The target is a DUF4375 domain-containing protein from Henriciella.

Target sequence: MTDIFDIRFDPPVDPAGRTYRSVPINDPEFASRATKLSIHWEVNYWAGNNCFSGGRGQMLSILSELVHGYQATKQRSDFVLAPRGEELGRIEFREDGALFYDLYGTPPDKFVAHCEAAQVERRYQEAVSALYHRMLQYMGG

Starting nanobody, numbered sequentially rather than by an antibody scheme: QVQLQESGGGLVQAGGSLRLSCAASGNISRIFVMGWYRQAPGKEREFVAAIPGNDLTLYADSVKGRFTISRDNAKNTVYLQMNSLKPEDTAVYYCASNVGQYWGQGTQVTVSS

Modelled complex:
């Protein structure tokens, strides 16, 4: 069975649009490039090939958002995605399903897709683990 | 400011068990995740376990199946239950919050052959 909901982290992009994917987070060159213009990591939420929500934040802020999304998903409580209000998405839970909306879409609050709520829960667990392990590289662990 | 205090370390024979505790105090509203790390003599500090949510746990491969992390939110305390201990588990164990933003002073665990 093919999962459609995904959470992706992109490394910071400097103002010239270059990616820093090959430079580890704890590398001094990465920190110098990433932080001097207040550039943040991007988190993006996908339904299949459609990115319907996302935003930028420092890694601790993104971790906090992911933990909140995981807890809301476990409780089947509707919630808004993405920090700082850049590309807001919304997840609604109905029975065992999760419905995804693009709050700033055309029309506003545009329905995007749906999947099993258990899939959303799994992806949040995986995203928390992936982000936590990347943060360990930064903190010297 | 957050303070973390570990307890429960000691000397134990291989195959034995210990339970570590880490009590958090101070500005605990800023804590999003708690975890355990360890540092053996002459080695770098390494990740052991973390608990970002009450039933969301992460473990290093070397301890999976033997160690269990848990949390008591009423006491602002996390625990590390360590079973089937091996000499390789000998280290100073540190409690940390927010992936190492705040650290405790550490507690010694020594596993004898």

All structures and binding outcomes here are computed predictions, not measurements.

Q: The nanobody's Ala50, in CDR2, rests against target Tyr132, while its Leu56 meets target Tyr70, Gln125 and Val128. What does Ala50Thr/Leu56Val do?

A: Predicted affinity is much lower, and the model cannot place the binder reliably. Threonine may crowd the target's Tyr132, or the shorter valine may fall short of its partners. The starting design stays.

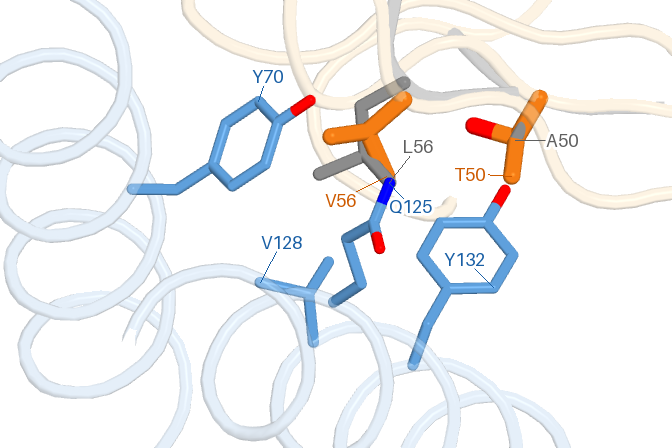
Ala50Thr/Leu56Val laid onto the earlier pose near target Tyr70, Gln125, Val128 and Tyr132, with old side chains gray, new ones orange and target residues blue. In every panel, a dashed line is a polar contact in that particular model; the text goes by what most predictions agree on, which may be fewer bonds.

Q: In CDR1, the binder's Val33 also touches target Tyr132. How does Val33Arg fare?

A: The calculation strongly disfavors it and finds no dependable binding arrangement. A long, charged side chain probably fits poorly where a compact hydrocarbon meets the ring.

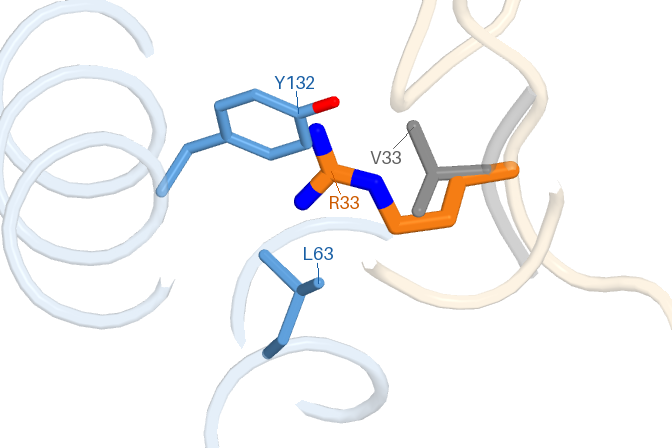
Val33Arg laid onto the earlier pose, beside target Leu63 and Tyr132.

Q: In CDR2, Pro52 touches target Val128, and Asp55 forms a salt bridge with target Lys74. What follows from Pro52Ala/Asp55Gly?

A: By the model, binding is far less likely, with no clear placement. Losing the charge pair and loosening the loop could both contribute.

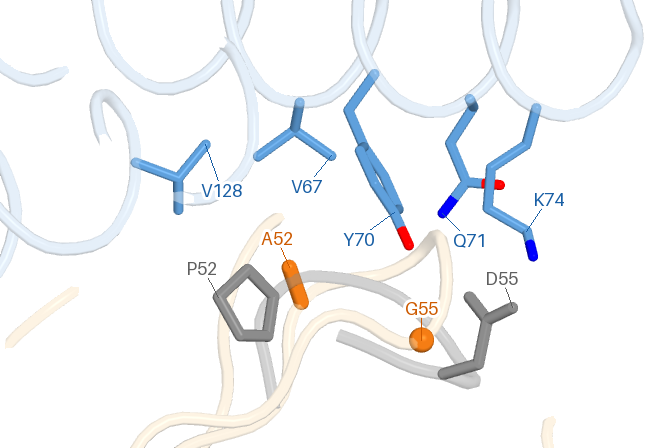
Pro52Ala/Asp55Gly laid onto the earlier pose, near target Tyr70, Lys74 and Val128.

Q: Suppose Ala50Asp/Asp55Phe replaces the alanine beside target Tyr132 and the aspartate paired with target Lys74. What happens?

A: Predicted affinity is far lower, and no trustworthy complex emerges. The pair may bury one charge while removing another that has a partner, though the trial cannot separate these effects.

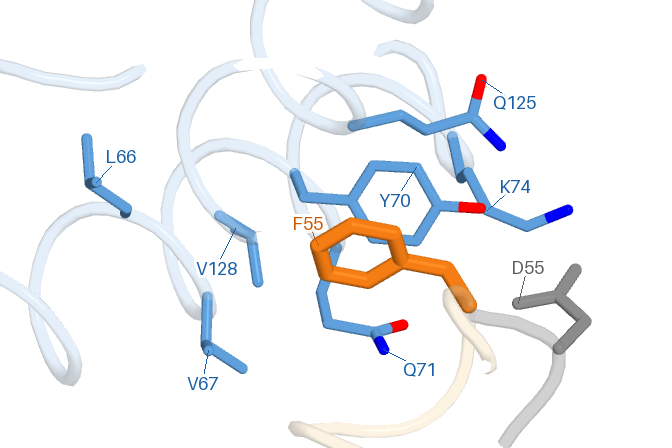
Asp55Phe laid onto the earlier pose, near target Tyr70, Gln71 and Lys74.

Q: Asp55Asn/Asn98Ala alters the partner of target Lys74 and a CDR3 residue touching target Leu60. Where does that lead?

A: The variant is heavily disfavored by the calculation, and its position is uncertain. Asparagine keeps roughly aspartate's shape without its charge, so the missing salt bridge may matter, but so may trimming binder residue 98.

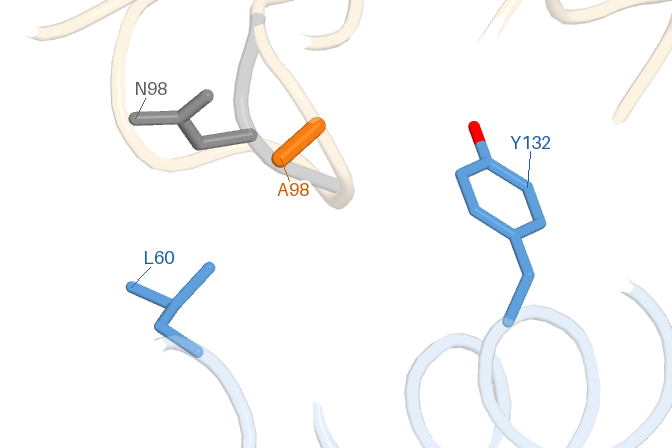
Asn98Ala laid onto the earlier pose, with target Leu60 and Tyr132.

Q: Asn54 in CDR2 only grazes target Gln71, and Gly100 in CDR3 hardly reaches target Met139. What about Asn54His/Gly100Trp?

A: Predicted affinity is much higher, and both replacements enter the best design so far. The binder's Trp100 lies against target Met135 and Met139, while its His54 still only grazes target Gln71. Elsewhere, binder Phe32 gains target Leu60, and binder Val99 loses target Leu136. Flexible methionines suit a broad aromatic ring, making tryptophan the likelier contributor, although neither replacement is tested alone.

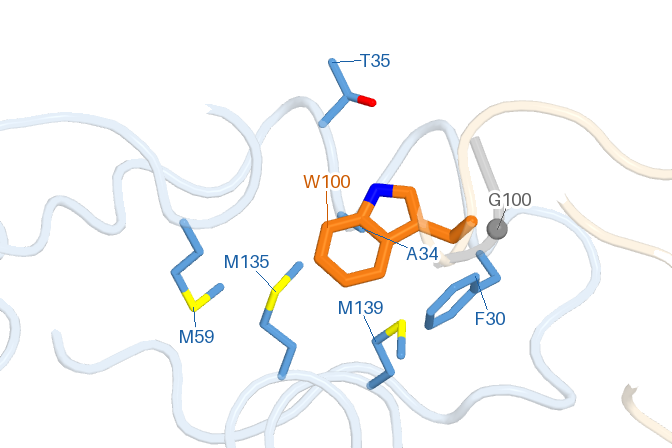
Gly100Trp, with the old binder laid onto the new pose, near target Phe30, Ala34, Met135 and Met139.

Q: Return to the binder's Pro52, next to target Val128. What does Pro52Phe do?

A: Predicted affinity is essentially unchanged, so proline stays. The new ring reaches target Leu63, Val67, Val128 and Tyr132, while binder Tyr37 gains target Met139 and binder Trp100 gains target Tyr138. The added contacts bring no clear benefit, perhaps because losing proline's rigidity offsets them.

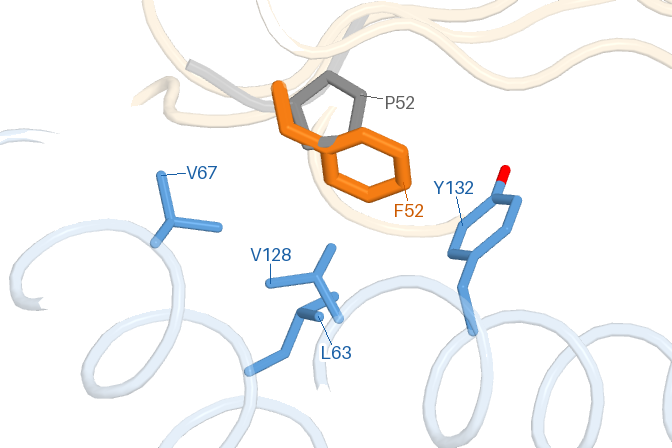
Pro52Phe among target Leu63, Val67, Val128 and Tyr132.

Q: Asp55Phe/Leu56Ile changes the CDR2 residues facing target Lys74 and the target's Tyr70, Gln125 and Val128. How does it compare?

A: It is much less likely to bind, by the model, which gives no reliable pose. Phenylalanine cannot form the salt bridge, and isoleucine's branch near the backbone may fit differently from leucine.

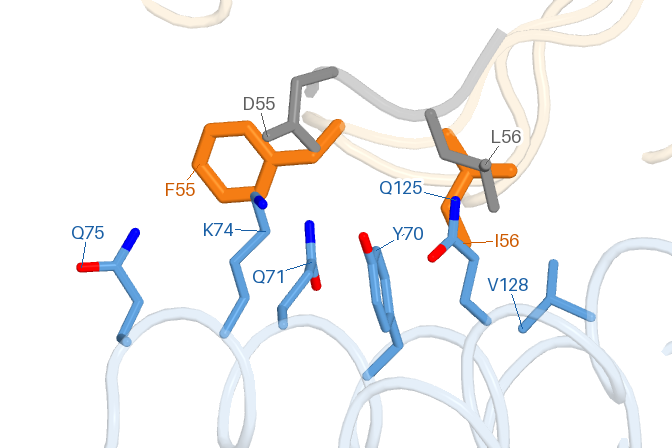
Asp55Phe/Leu56Ile near target Tyr70, Lys74, Gln125 and Val128.

Q: The binder's Arg30, in CDR1, has no consistent contact with the target. What comes of Arg30Ser?

A: The calculation favors it, and it joins the best design so far. Serine makes no lasting contact either, but binder Tyr37 and Trp103 gain target Met139, and binder His54 gains a backbone hydrogen bond to target Gln71. Binder Asp55 sits less snugly against target Lys74 while keeping the salt bridge. The effect seems indirect, perhaps through a shift in CDR1.

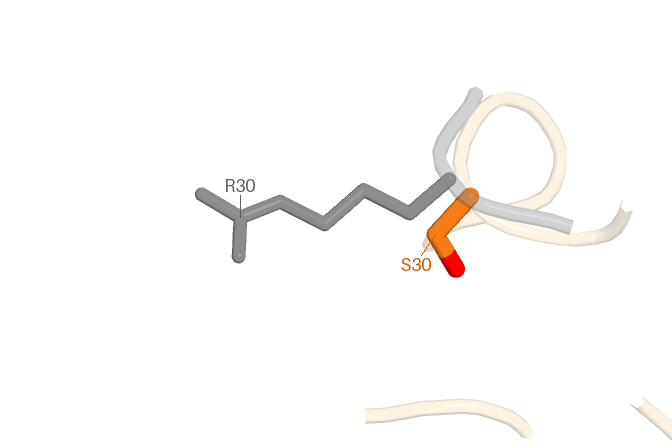
Arg30Ser, with no target residue close enough to be drawn.

Q: Phe32 in CDR1 now nestles among target Leu60, Leu63, Ser64 and Val67. What happens when Phe32Tyr adds a hydroxyl?

A: Predicted affinity is far lower. Of those partners, tyrosine keeps only Ser64, and the contacts gained in the previous trial disappear. This largely hydrophobic patch probably accommodates the polar hydroxyl poorly.

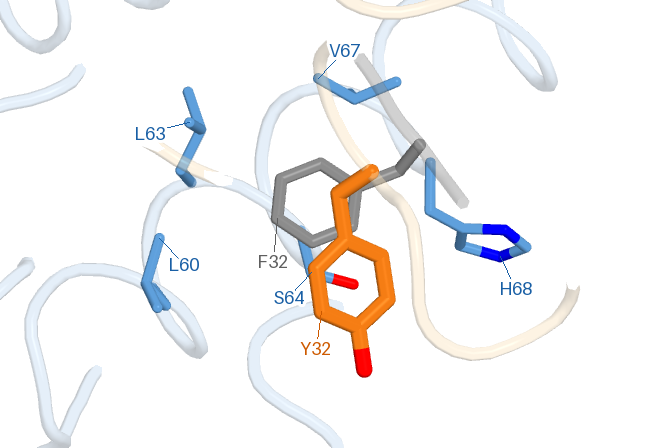
Phe32Tyr beside target Leu60, Leu63, Ser64 and Val67.

Q: Val33Thr puts a similarly shaped side chain where the binder's valine meets target Tyr132. What is the result?

A: This replacement is strongly disfavored by the calculation. Threonine scarcely reaches the ring, binder His54 loses its hold on target Gln71, and binder Leu58 loses target His133. Together with the arginine result, this suggests that position 33 needs to be nonpolar.

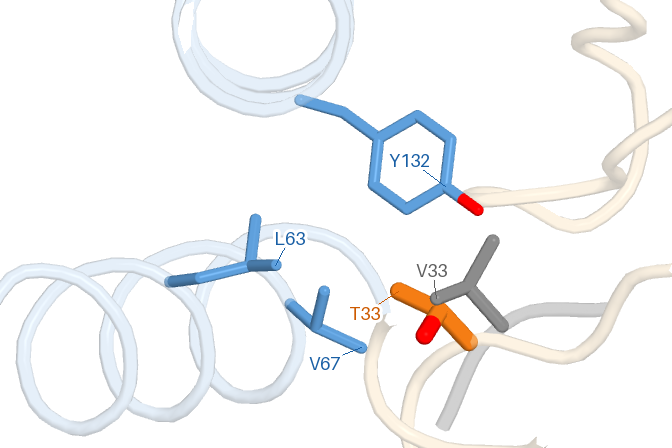
Val33Thr near target Leu63, Val67 and Tyr132.

Q: What if Ala50Trp/Asp55Trp puts large rings at the CDR2 positions contacting target Tyr132 and Lys74?

A: Binding becomes far less likely, by the model, and no convincing complex forms. Tryptophan may be too bulky for alanine's space, and the salt bridge is again removed.

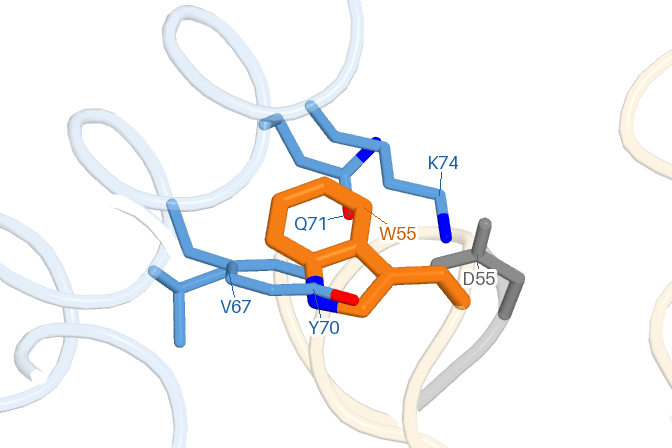
Asp55Trp laid onto the earlier pose, near target Tyr70, Gln71 and Lys74.

Q: Leu58 in CDR2 lies along target Ser129, Tyr132 and His133. How does Leu58Pro turn out?

A: Predicted affinity is much lower, with the pose unresolved. Proline lacks both leucine's reach and a backbone amide hydrogen, so it may sacrifice contact and distort the strand.

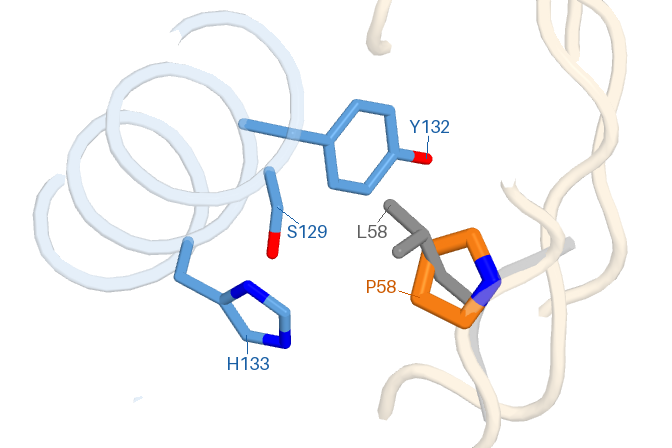
Leu58Pro laid onto the earlier pose, beside target Ser129, Tyr132 and His133.

Q: Binder Phe32 covers the patch around target Leu63, and binder Leu56 the one around target Val128. What does Phe32Tyr/Leu56Thr bring?

A: The calculation sharply disfavors the pair and cannot settle on a placement. Tyrosine is already costly alone, so the share of the smaller, more polar threonine is unknown.

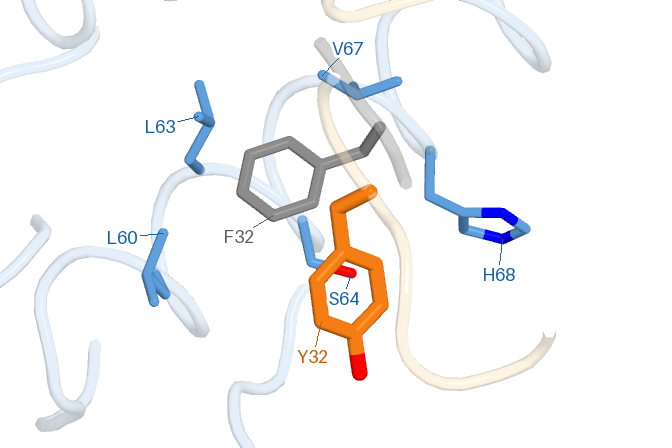
Phe32Tyr with target Leu60, Leu63, Ser64, Val67 and His68.

Q: Val99 in CDR3 touches target Tyr132 and Met135. What does the extra carbon of Val99Ile do?

A: Predicted affinity is lower. Isoleucine keeps both partners and adds target Leu63, so the contacts do not explain the decline, though crowding is possible.

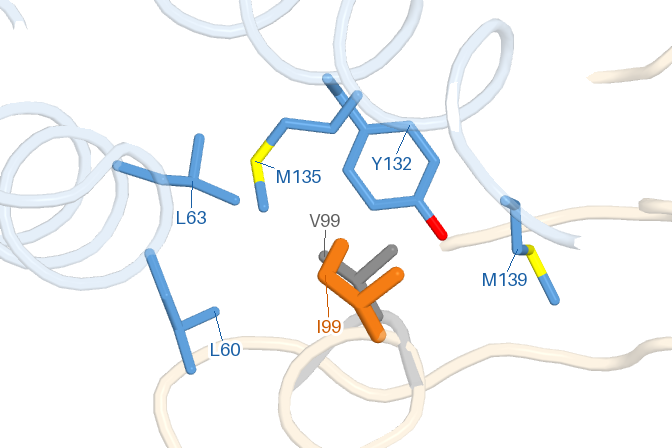
Val99Ile near target Leu63, Tyr132 and Met135.

Q: Val33Ile/Asp55Gly enlarges the binder residue on target Tyr132 and removes the side chain paired with target Lys74. How does it fare?

A: By the model, it is far less likely to bind and has no well-defined pose. Crowding at the ring, the lost salt bridge or both could be responsible.

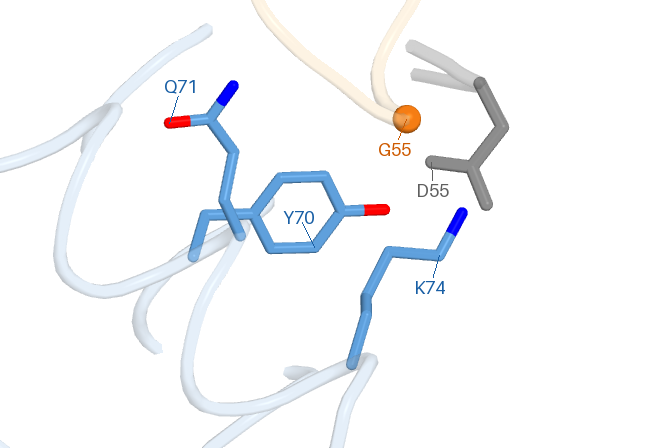
Asp55Gly beside target Tyr70, Gln71 and Lys74.

The best design overall carries Arg30Ser/Asn54His/Gly100Trp. Its predicted affinity is much higher than the starting nanobody's, and its interface is modelled with moderate confidence.

Final sequence: QVQLQESGGGLVQAGGSLRLSCAASGNISSIFVMGWYRQAPGKEREFVAAIPGHDLTLYADSVKGRFTISRDNAKNTVYLQMNSLKPEDTAVYYCASNVWQYWGQGTQVTVSS

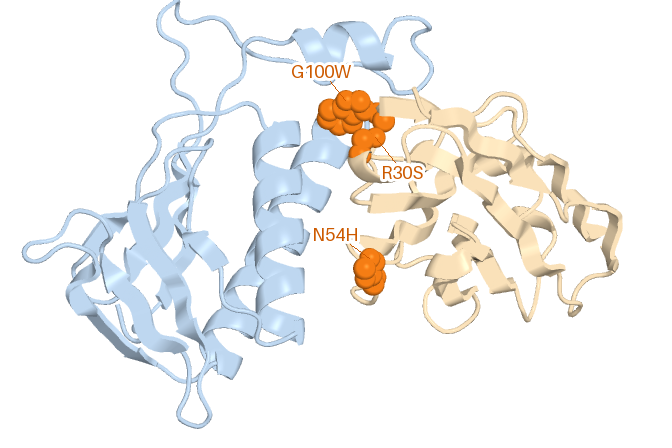
The whole final complex, with the target pale blue, the binder pale orange and side chains that differ from the start as orange spheres.

The predictions favor a mostly nonpolar binder face against this target's helices. Target Tyr132 is central, surrounded by the binder's compact Val33, Ala50 and Val99, its larger Phe47 and Leu58, and its hydrogen-bonding Tyr37. Phenylalanine at binder position 32 suits the patch around target Leu63, and leucine at 56 covers target Tyr70 and Val128. The favored design also sets Trp100 against target Met135 and Met139, places His54 by target Gln71, and has serine at position 30, away from direct contact.

The predictions support keeping binder Asp55 opposite target Lys74, with the caution that every disfavored variant lacking it also carries a second replacement. In the binder, they argue against added polarity at 32 or 33, proline at 58 and extra bulk at 99. Position 52 tolerates an aromatic ring, but more contacts alone do not ensure higher predicted affinity.